A minibinder against a lipoprotein, substitution by substitution

The starting design is a 63-residue minibinder that lays its second strand alongside a strand of the target, a lipoprotein. All structures here are computer models, and the effects on binding are predicted from them rather than measured.

Target: MRRFLLLIAPLVLFGCSRPEAQPDPTAPPAQPPAPAAASAEAEAPALQATAVDPLFAAVTAEAELPAAMLNRYVMALLNRDHKGADAAWTFPPRDARSADDAALRQLENVRSLRLTTGSPIARDGHQPPQLLEIPVQVRAATTQGTFRFGGWYRVQPSSDGRAWQIQSAQLRPTLD

Starting design: MRRYYVPIIIENPRYEYELWFVDGTESEVYDAIEEAKELVERDGGTASVYLYIDGDVKYYEYR

Structure prediction before any mutation:
Amino acid sequence: MRRFLLLIAPLVLFGCSRPEAQPDPTAPPAQPPAPAAASAEAEAPALQATAVDPLFAAVTAEAELPAAMLNRYVMALLNRDHKGADAAWTFPPRDARSADDAALRQLENVRSLRLTTGSPIARDGHQPPQLLEIPVQVRAATTQGTFRFGGWYRVQPSSDGRAWQIQSAQLRPTLD
Amino acid sequence: MRRYYVPIIIENPRYEYELWFVDGTESEVYDAIEEAKELVERDGGTASVYLYIDGDVKYYEYR
Repeated sequence: MRRFLLLIAPLVLFGCSRPEAQPDPTAPPAQPPAPAAASAEAEAPALQATAVDPLFAAVTAEAELPAAMLNRYVMALLNRDHKGADAAWTFPPRDARSADDAALRQLENVRSLRLTTGSPIARDGHQPPQLLEIPVQVRAATTQGTFRFGGWYRVQPSSDGRAWQIQSAQLRPTLD
Repeated sequence: MRRYYVPIIIENPRYEYELWFVDGTESEVYDAIEEAKELVERDGGTASVYLYIDGDVKYYEYR
């Protein structure tokens, strides 16, 4: 289970869903075996330290994974939250036209968008890796037509090791 | 016609994620939610749906 689901929206902490939906509100971090008062003991530090995939070990286990961070970034772009979008970068671009992903940043009147992220690729020789390349594909339906891009975002740890941040990107139009 | 904002986040265990952002009519939203449900039922994973209505958000999760 991932812990990324609570950071993006001003979400009411309800956990309980509608009739056609999922059951339990109280266990987003999902403790599989012990239903008993695990909420009190689940906070024990030693029990949570080992769930990190080695690929992501350069950043604390509490951080959003790169794909979740990229989802939040794109949602910030779609919502015109420039501060939230810039906060995802190690070095924010000077303006939207100079950004590595300017084609995406400059989309207007987006009606629907699909961002697909693929498996991370380690791009340095460190163990754990400190530079990951996240393949991406974007399909955006706008009032002016459909736009498709493909490429990657490269992400690296923040200086305090608590987050993945975008180091660079490359997006180019695709035919498919 | 009333339009709705419905981010949908699809996660699978292979670190492949999809963000579907829908700004559409009620029927377009229901179609997108049904598509996400079918995808998760077919391929596994989780669809997290955030339905924003009148300043409130309703959350639905499908597995």

Binder Tyr17, Leu19, Phe21 and Asp23 make backbone hydrogen bonds with target Thr117, Leu115, Leu113 and Arg111, respectively. On one face of this shared sheet, Leu19 and Phe21 meet a target helix carrying Asn71, Val74, Met75 and Leu78. On the other, binder Trp20 and Glu35 meet target Arg114. Every substitution is in the binder and is made on the working design, meaning the best one so far.

1. Leu19 to Val comes with Glu61 to Lys. Leu19 rests against target Asn71, Val74 and Met75, while Glu61 has no lasting contact. Set against the starting design, the variant is predicted to bind worse and is dropped. It finds no reliable placement. Valine may be too short to reach the helix, though the charge reversal could also matter.

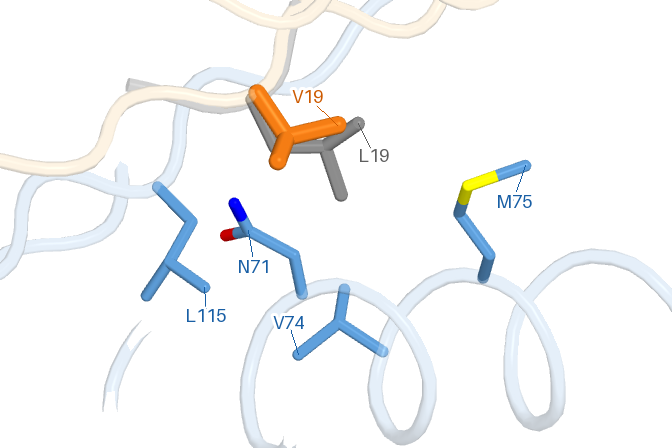
Leu19 (gray) to Val (orange), overlaid on the earlier pose, with target Asn71, Val74, Met75 and Leu115 in blue. Here and below, any dashes link polar atoms that lie close in one sampled model; the text goes by what most predictions agree on, which may be fewer bonds.

2. Trp20 to Ile changes a residue lying against target Arg114, and Leu39 to Met changes a helix residue with no steady contact. Predicted binding rises sharply, and this becomes the working design. Ile20 still meets Arg114, but the binder shifts: its Glu18 gains a salt bridge to that arginine, Tyr17 reaches target Ala68, and Arg3 leaves the like-charged target Arg111. Better charge pairing may explain the gain, which cannot be assigned to either substitution alone.

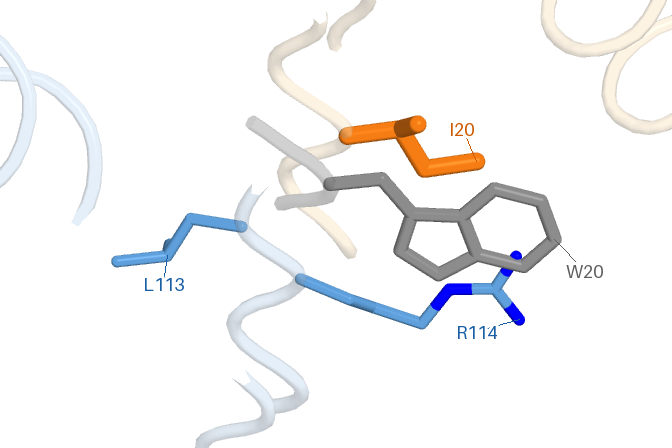
Trp20 to Ile, with target Leu113 and Arg114.

3. Ile20 to Gln and Glu35 to Tyr both alter partners of target Arg114, which packs against the first and forms a salt bridge with the second. The pair likely disfavors complex formation strongly. Gln20 only grazes the arginine, and Tyr35 leans on it without offering a countercharge. The lost packing and lost salt bridge plausibly both contribute.

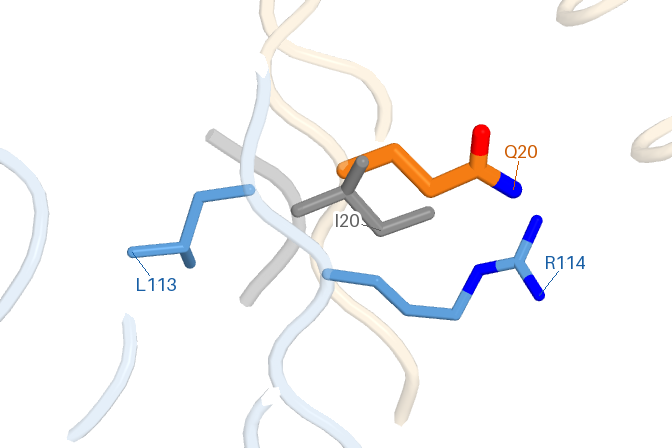
Ile20 to Gln, with target Leu113 and Arg114.

4. Ile9 to Trp is paired with Asp23 to Leu. Ile9 touches target Asn71, and Asp23 pairs with the backbone of target Arg111. This binder is expected to hold the target far more loosely. It sits differently, with Trp9 on target Ala68 and the backbone bond at position 23 gone. The bulky indole may force the rearrangement, but its effect is not isolated.

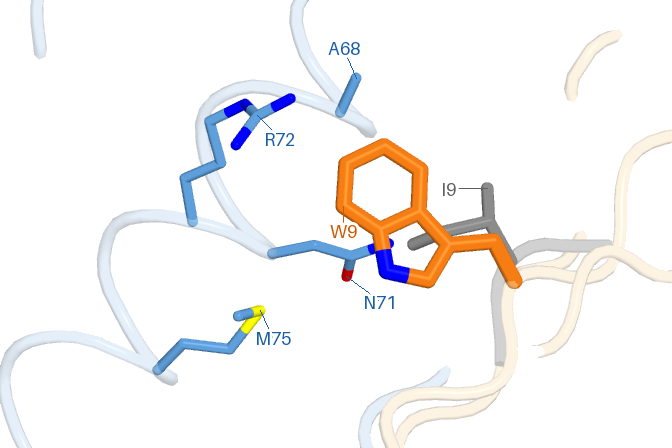
Ile9 to Trp, with the old binder overlaid on the new pose, near target Ala68, Asn71, Arg72 and Met75.

5. Phe21 to Ile now accompanies Asp23 to Leu. Phe21 contacts target Met75, Leu78, Ser112 and Leu113, close to where Asp23 bonds to target Arg111. The predicted consequence is weakened binding. Both backbone bonds survive, so leucine at 23 is compatible with strand pairing. Ile21 still reaches the helix but stops packing against target Ser112 and Leu113, suggesting that it fills the site less fully than the ring.

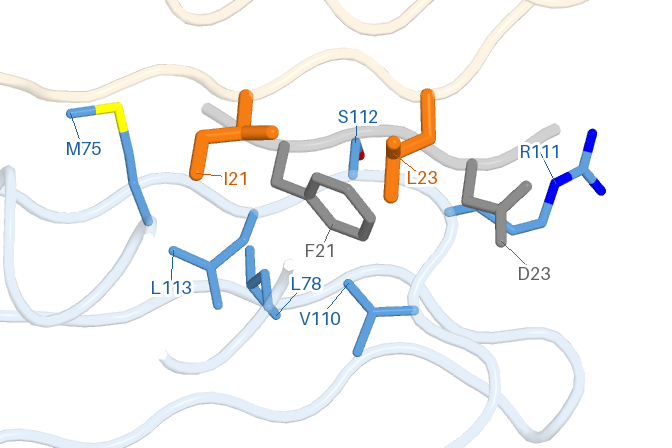
Phe21 to Ile and Asp23 to Leu, with target Met75, Leu78 and Val110 through Leu113.

6. The substitutions are Glu18 to Arg, Phe21 to Tyr and Tyr59 to Lys. Glu18 pairs with target Arg114, Phe21 sits between target helix and strand, and Tyr59 has no steady partner. The modelled hold is much looser, with no dependable pose. A positive charge beside Arg114 and a hydroxyl in a nonpolar site are both possible causes.

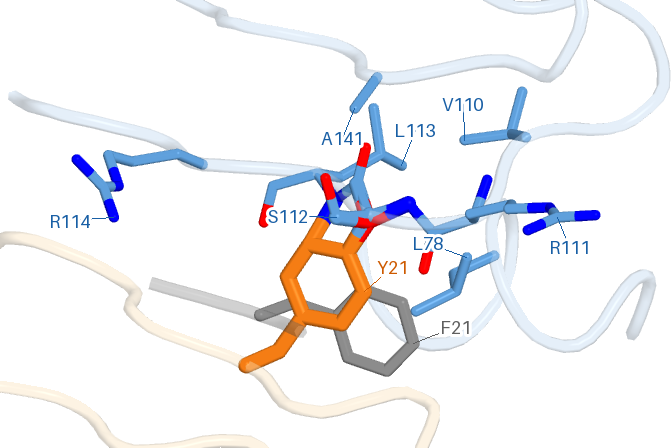
Phe21 to Tyr, with target Leu78, Val110 through Arg114, and Ala141.

7. Glu18 to Leu and Ile20 to Ala replace side chains that both lie against target Arg114. Compared with the working design, computed binding is far worse. No trustworthy pose emerges, but removing a carboxylate and trimming its nonpolar neighbor probably leaves the arginine poorly supported.

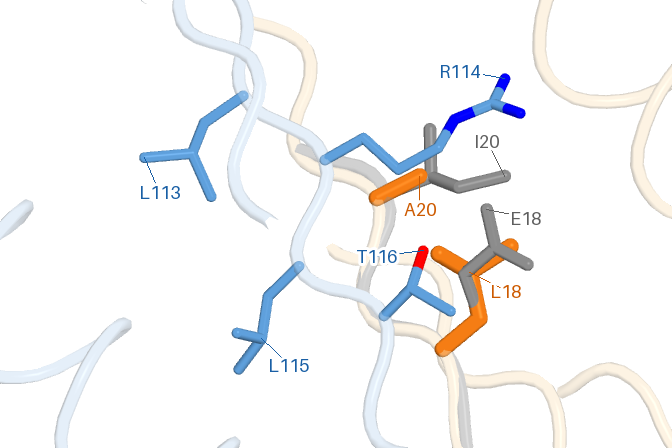
Glu18 to Leu and Ile20 to Ala, overlaid on the earlier pose, with target Leu113 through Thr116.

8. Phe21 to Ile returns with Tyr60 to Thr. Phe21 spans target Met75, Leu78, Ser112 and Leu113, whereas Tyr60 makes no lasting contact. Predicted binding drops. Ile21 again gives up the packing on the target strand, and binder Arg3 moves near target Arg111. A similar loss with a different companion points toward the missing phenyl ring as the cause.

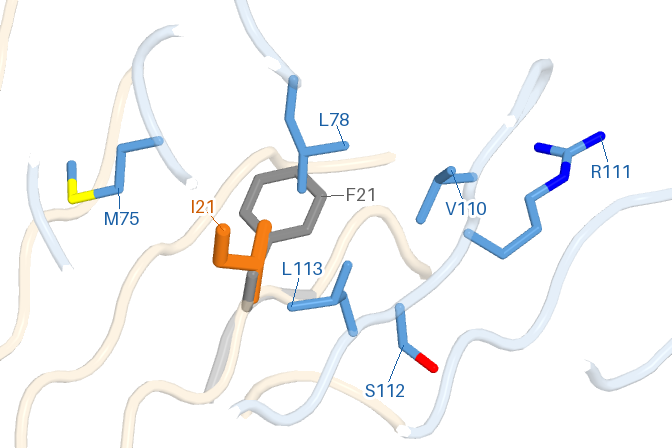
Phe21 to Ile, with target Met75, Leu78, Ser112 and Leu113.

9. Arg14 to Glu, Phe21 to Lys and Glu61 to Arg come together. Arg14 and Glu61 only brush target Ser119 and Ala38, respectively, while Phe21 nestles against target Met75, Leu78 and Leu113. The combination likely disfavors complex formation heavily. The binder has no convincing placement, and putting a charge among those nonpolar residues is a reasonable suspect.

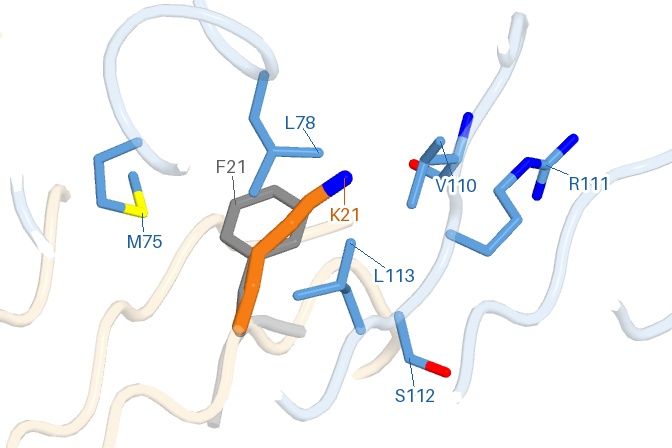
Phe21 to Lys, overlaid on the earlier pose, with target Met75, Leu78 and Leu113.

10. Pro7 to Leu is combined with Val22 to Gly. Pro7 rests on target Met75, and Val22 skims target Arg111 and Ser112. The variant is predicted to bind much more loosely, and its position is uncertain. Glycine may destabilize the pairing strand, or leucine may crowd Met75.

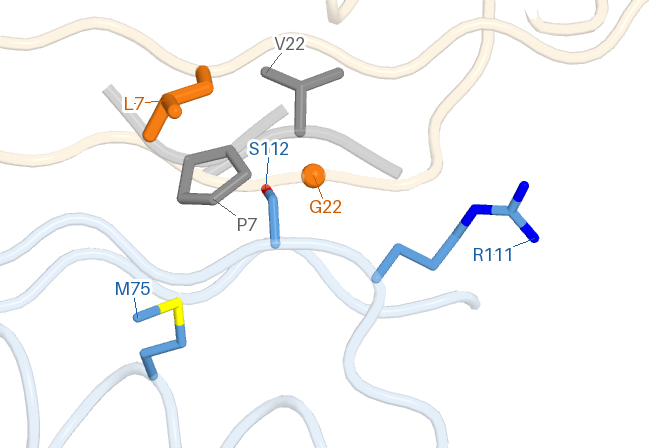
Val22 to Gly and Pro7 to Leu, with target Met75, Arg111 and Ser112.

11. Glu18 to His replaces a salt-bridge partner of target Arg114, and Tyr59 to Val replaces a residue without steady contacts. The computed result is weaker binding. His18 hydrogen-bonds to target Thr116 instead, and Val59 grazes target Phe14. Binder Phe21 slips off target Met75 and binder Arg3 nears target Arg111, so the cost may lie in the shifted pose as much as in the salt bridge.

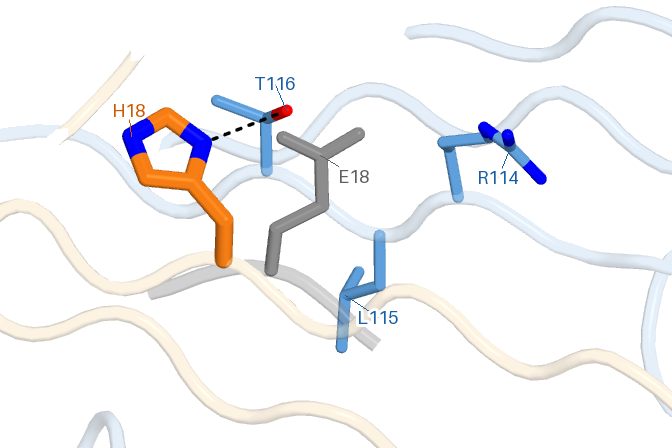
Glu18 to His, with target Arg114, Leu115 and Thr116.

12. The substitutions are Glu16 to Lys and Tyr17 to Ser. Glu16 touches target Gly118 and hydrogen-bonds to Ser119, while Tyr17 lies on target Ala67 and Ala68. The predicted hold is tighter, and both join the working design. Lys16 makes only glancing contact. Ser17 keeps the bonds to target Thr117 and adds one to target Asn71, suggesting that a small polar group suits this spot, though the lysine may contribute.

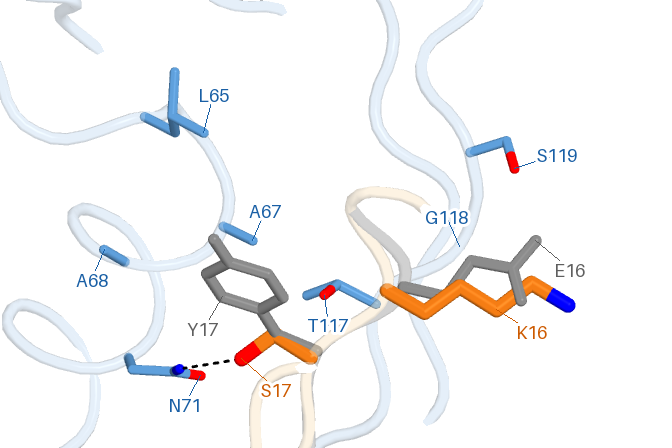
Tyr17 to Ser and Glu16 to Lys, with target Ala67, Ala68, Asn71 and Thr117 through Ser119.

13. Ser17 to Arg comes with Phe21 to Ile. Ser17 bonds to target Asn71 and Thr117, and Phe21 lies on target Met75 and Leu78. Against the working design, binding is predicted to be far worse, and no reliable pose results. Ile21 accompanies milder losses in earlier variants, so a long, charged residue at 17 probably adds to the damage.

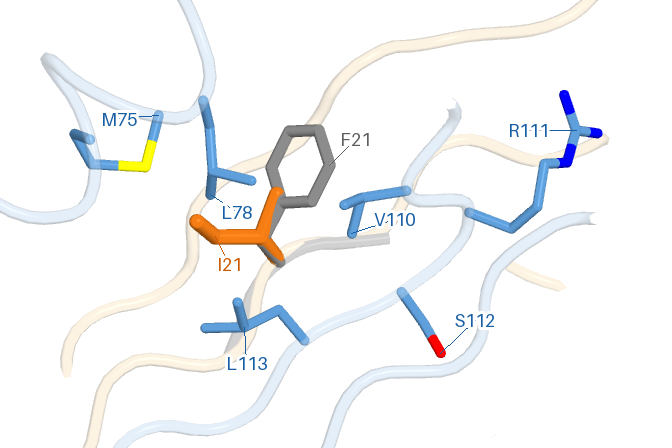
Phe21 to Ile, overlaid on the earlier pose, with target Met75, Leu78 and Leu113.

14. Glu18 to Gln is paired with Leu19 to Phe. Glu18 forms a salt bridge with target Arg114, and Leu19 fits among target Asn71, Val74, Met75 and Leu115. Computed binding drops steeply. Gln18 makes only light contacts, and Phe19 keeps just its backbone bond. Binder Pro7 leaves target Met75, and Ser17 loses target Asn71. The larger ring may be displacing the binder from the helix, compounding the lost charge pair.

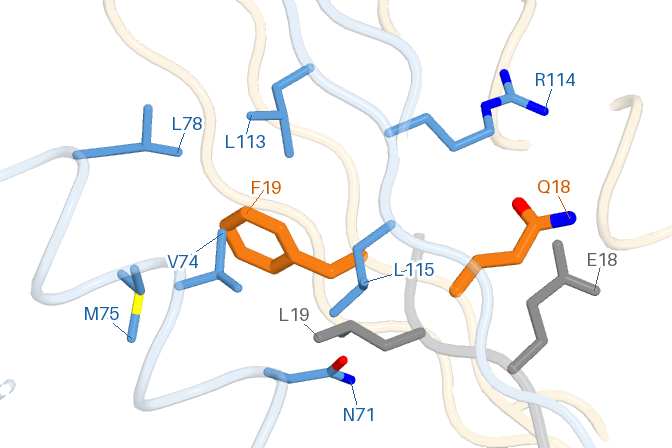
Leu19 to Phe and Glu18 to Gln, with the old binder overlaid on the new pose, near target Asn71, Val74, Met75 and Arg114.

15. Tyr15 to Phe now accompanies Leu19 to Phe. Tyr15 hydrogen-bonds to target Asp53 and touches target Phe56, while Leu19 faces the target helix. The pair likely works strongly against complex formation. Phe15, lacking the hydroxyl, loses both partners, and Asp23 loses a hydrogen bond to target Arg111. Phe19 packs broadly this time, reaching target Leu78 and Leu113, so either that fit is strained or it cannot make up for the released loop.

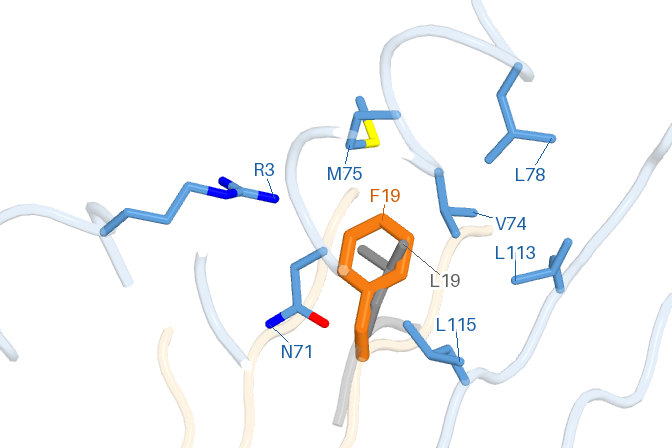
Leu19 to Phe, with target Asn71, Val74, Met75, Leu78, Leu113 and Leu115.

16. Arg3 to Lys, Ile20 to Trp and Lys58 to Arg come together. Only Ile20 has a steady partner, target Arg114. The variant is expected to bind more tightly and becomes the working design. Trp20 lies against Arg114, Arg58 brushes target Asp24, and Glu18 trades its salt bridge for contact with target Thr116. These contacts do not readily explain the gain. They do suggest that the Glu18 salt bridge is dispensable, and that variant 2 reflects no general preference for isoleucine.

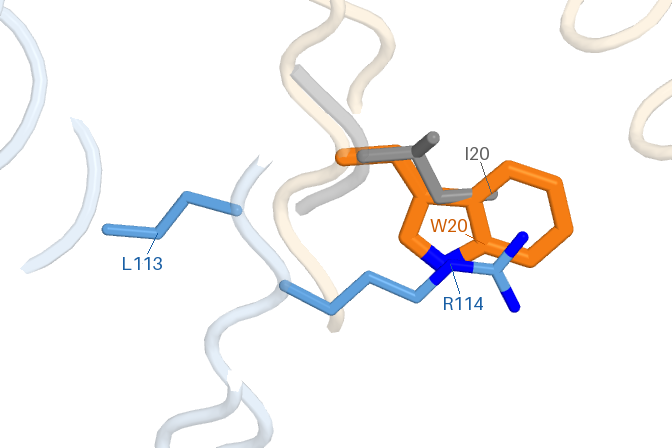
Ile20 to Trp, with the old binder overlaid on the new pose, beside target Leu113 and Arg114.

17. Asn12 to His and Met39 to Arg alter residues with no lasting target contact. The predicted consequence is strengthened binding, and both are kept. His12 stays uninvolved, and Arg39 sits near target Arg114, which ought to repel it. The benefit may be indirect: in the shifted pose, binder Arg14 gains a backbone hydrogen bond to target Ser119, and Tyr15 settles against target Leu65 and Pro120.

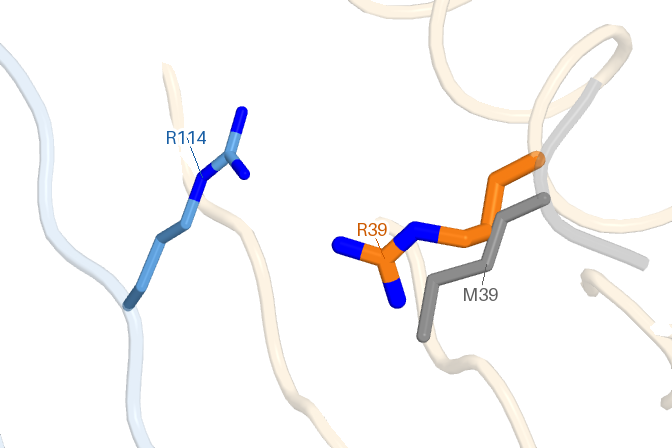
Met39 to Arg, with target Arg114.

18. The substitutions are Tyr52 to Asn and Tyr60 to His, at positions without steady target partners. The modelled hold is neither appreciably tighter nor looser, so the working design stands. Although the pose shifts, neither new side chain engages the target, which probably explains the tolerance.

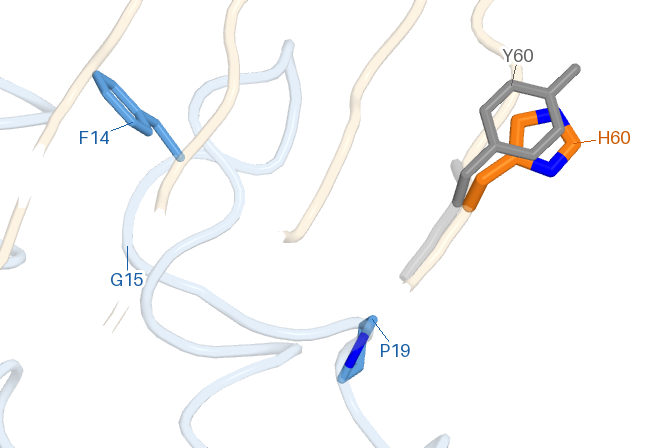
Tyr60 to His, with target Phe14, Gly15 and Pro19.

The best design overall is variant 17, which has a confidently modelled interface and is predicted to bind far better than the start. It carries Arg3 to Lys, Asn12 to His, Glu16 to Lys, Tyr17 to Ser, Leu39 to Arg and Lys58 to Arg, with tryptophan restored at 20.

Final design: MRKYYVPIIIEHPRYKSELWFVDGTESEVYDAIEEAKERVERDGGTASVYLYIDGDVRYYEYR

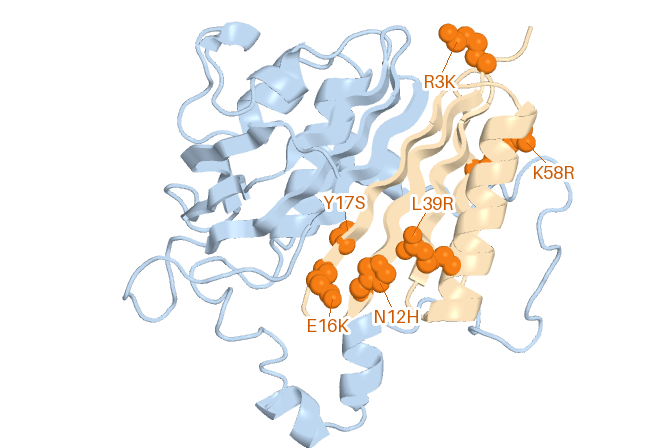
The final complex, with the target pale blue, the binder pale orange and side chains that differ from the start as orange spheres.

The predictions favor a binder strand that pairs, through positions 17, 19, 21 and 23, with the target backbone from Thr117 to Arg111. Side-chain preferences are inferences, because every variant combines substitutions. Facing the target helix, the favored set is a small hydrogen-bonding serine at 17, leucine at 19 and phenylalanine at 21, with Pro7 against target Met75. On the other face, target Arg114 appears best served by a substantial hydrophobic residue at 20, either isoleucine or tryptophan, with glutamates retained at 35 and 18. In the binder's loop, Tyr15 offers a hydroxyl to target Asp53 and a ring to target Phe56, Leu65 and Pro120.

The predictions argue against resizing Leu19, putting a branched, polar or charged residue at 21, a small or polar one at 20, arginine at 17, tryptophan at 9, or glycine in the pairing strand. Binder positions 52 and 60 appear to leave room for change.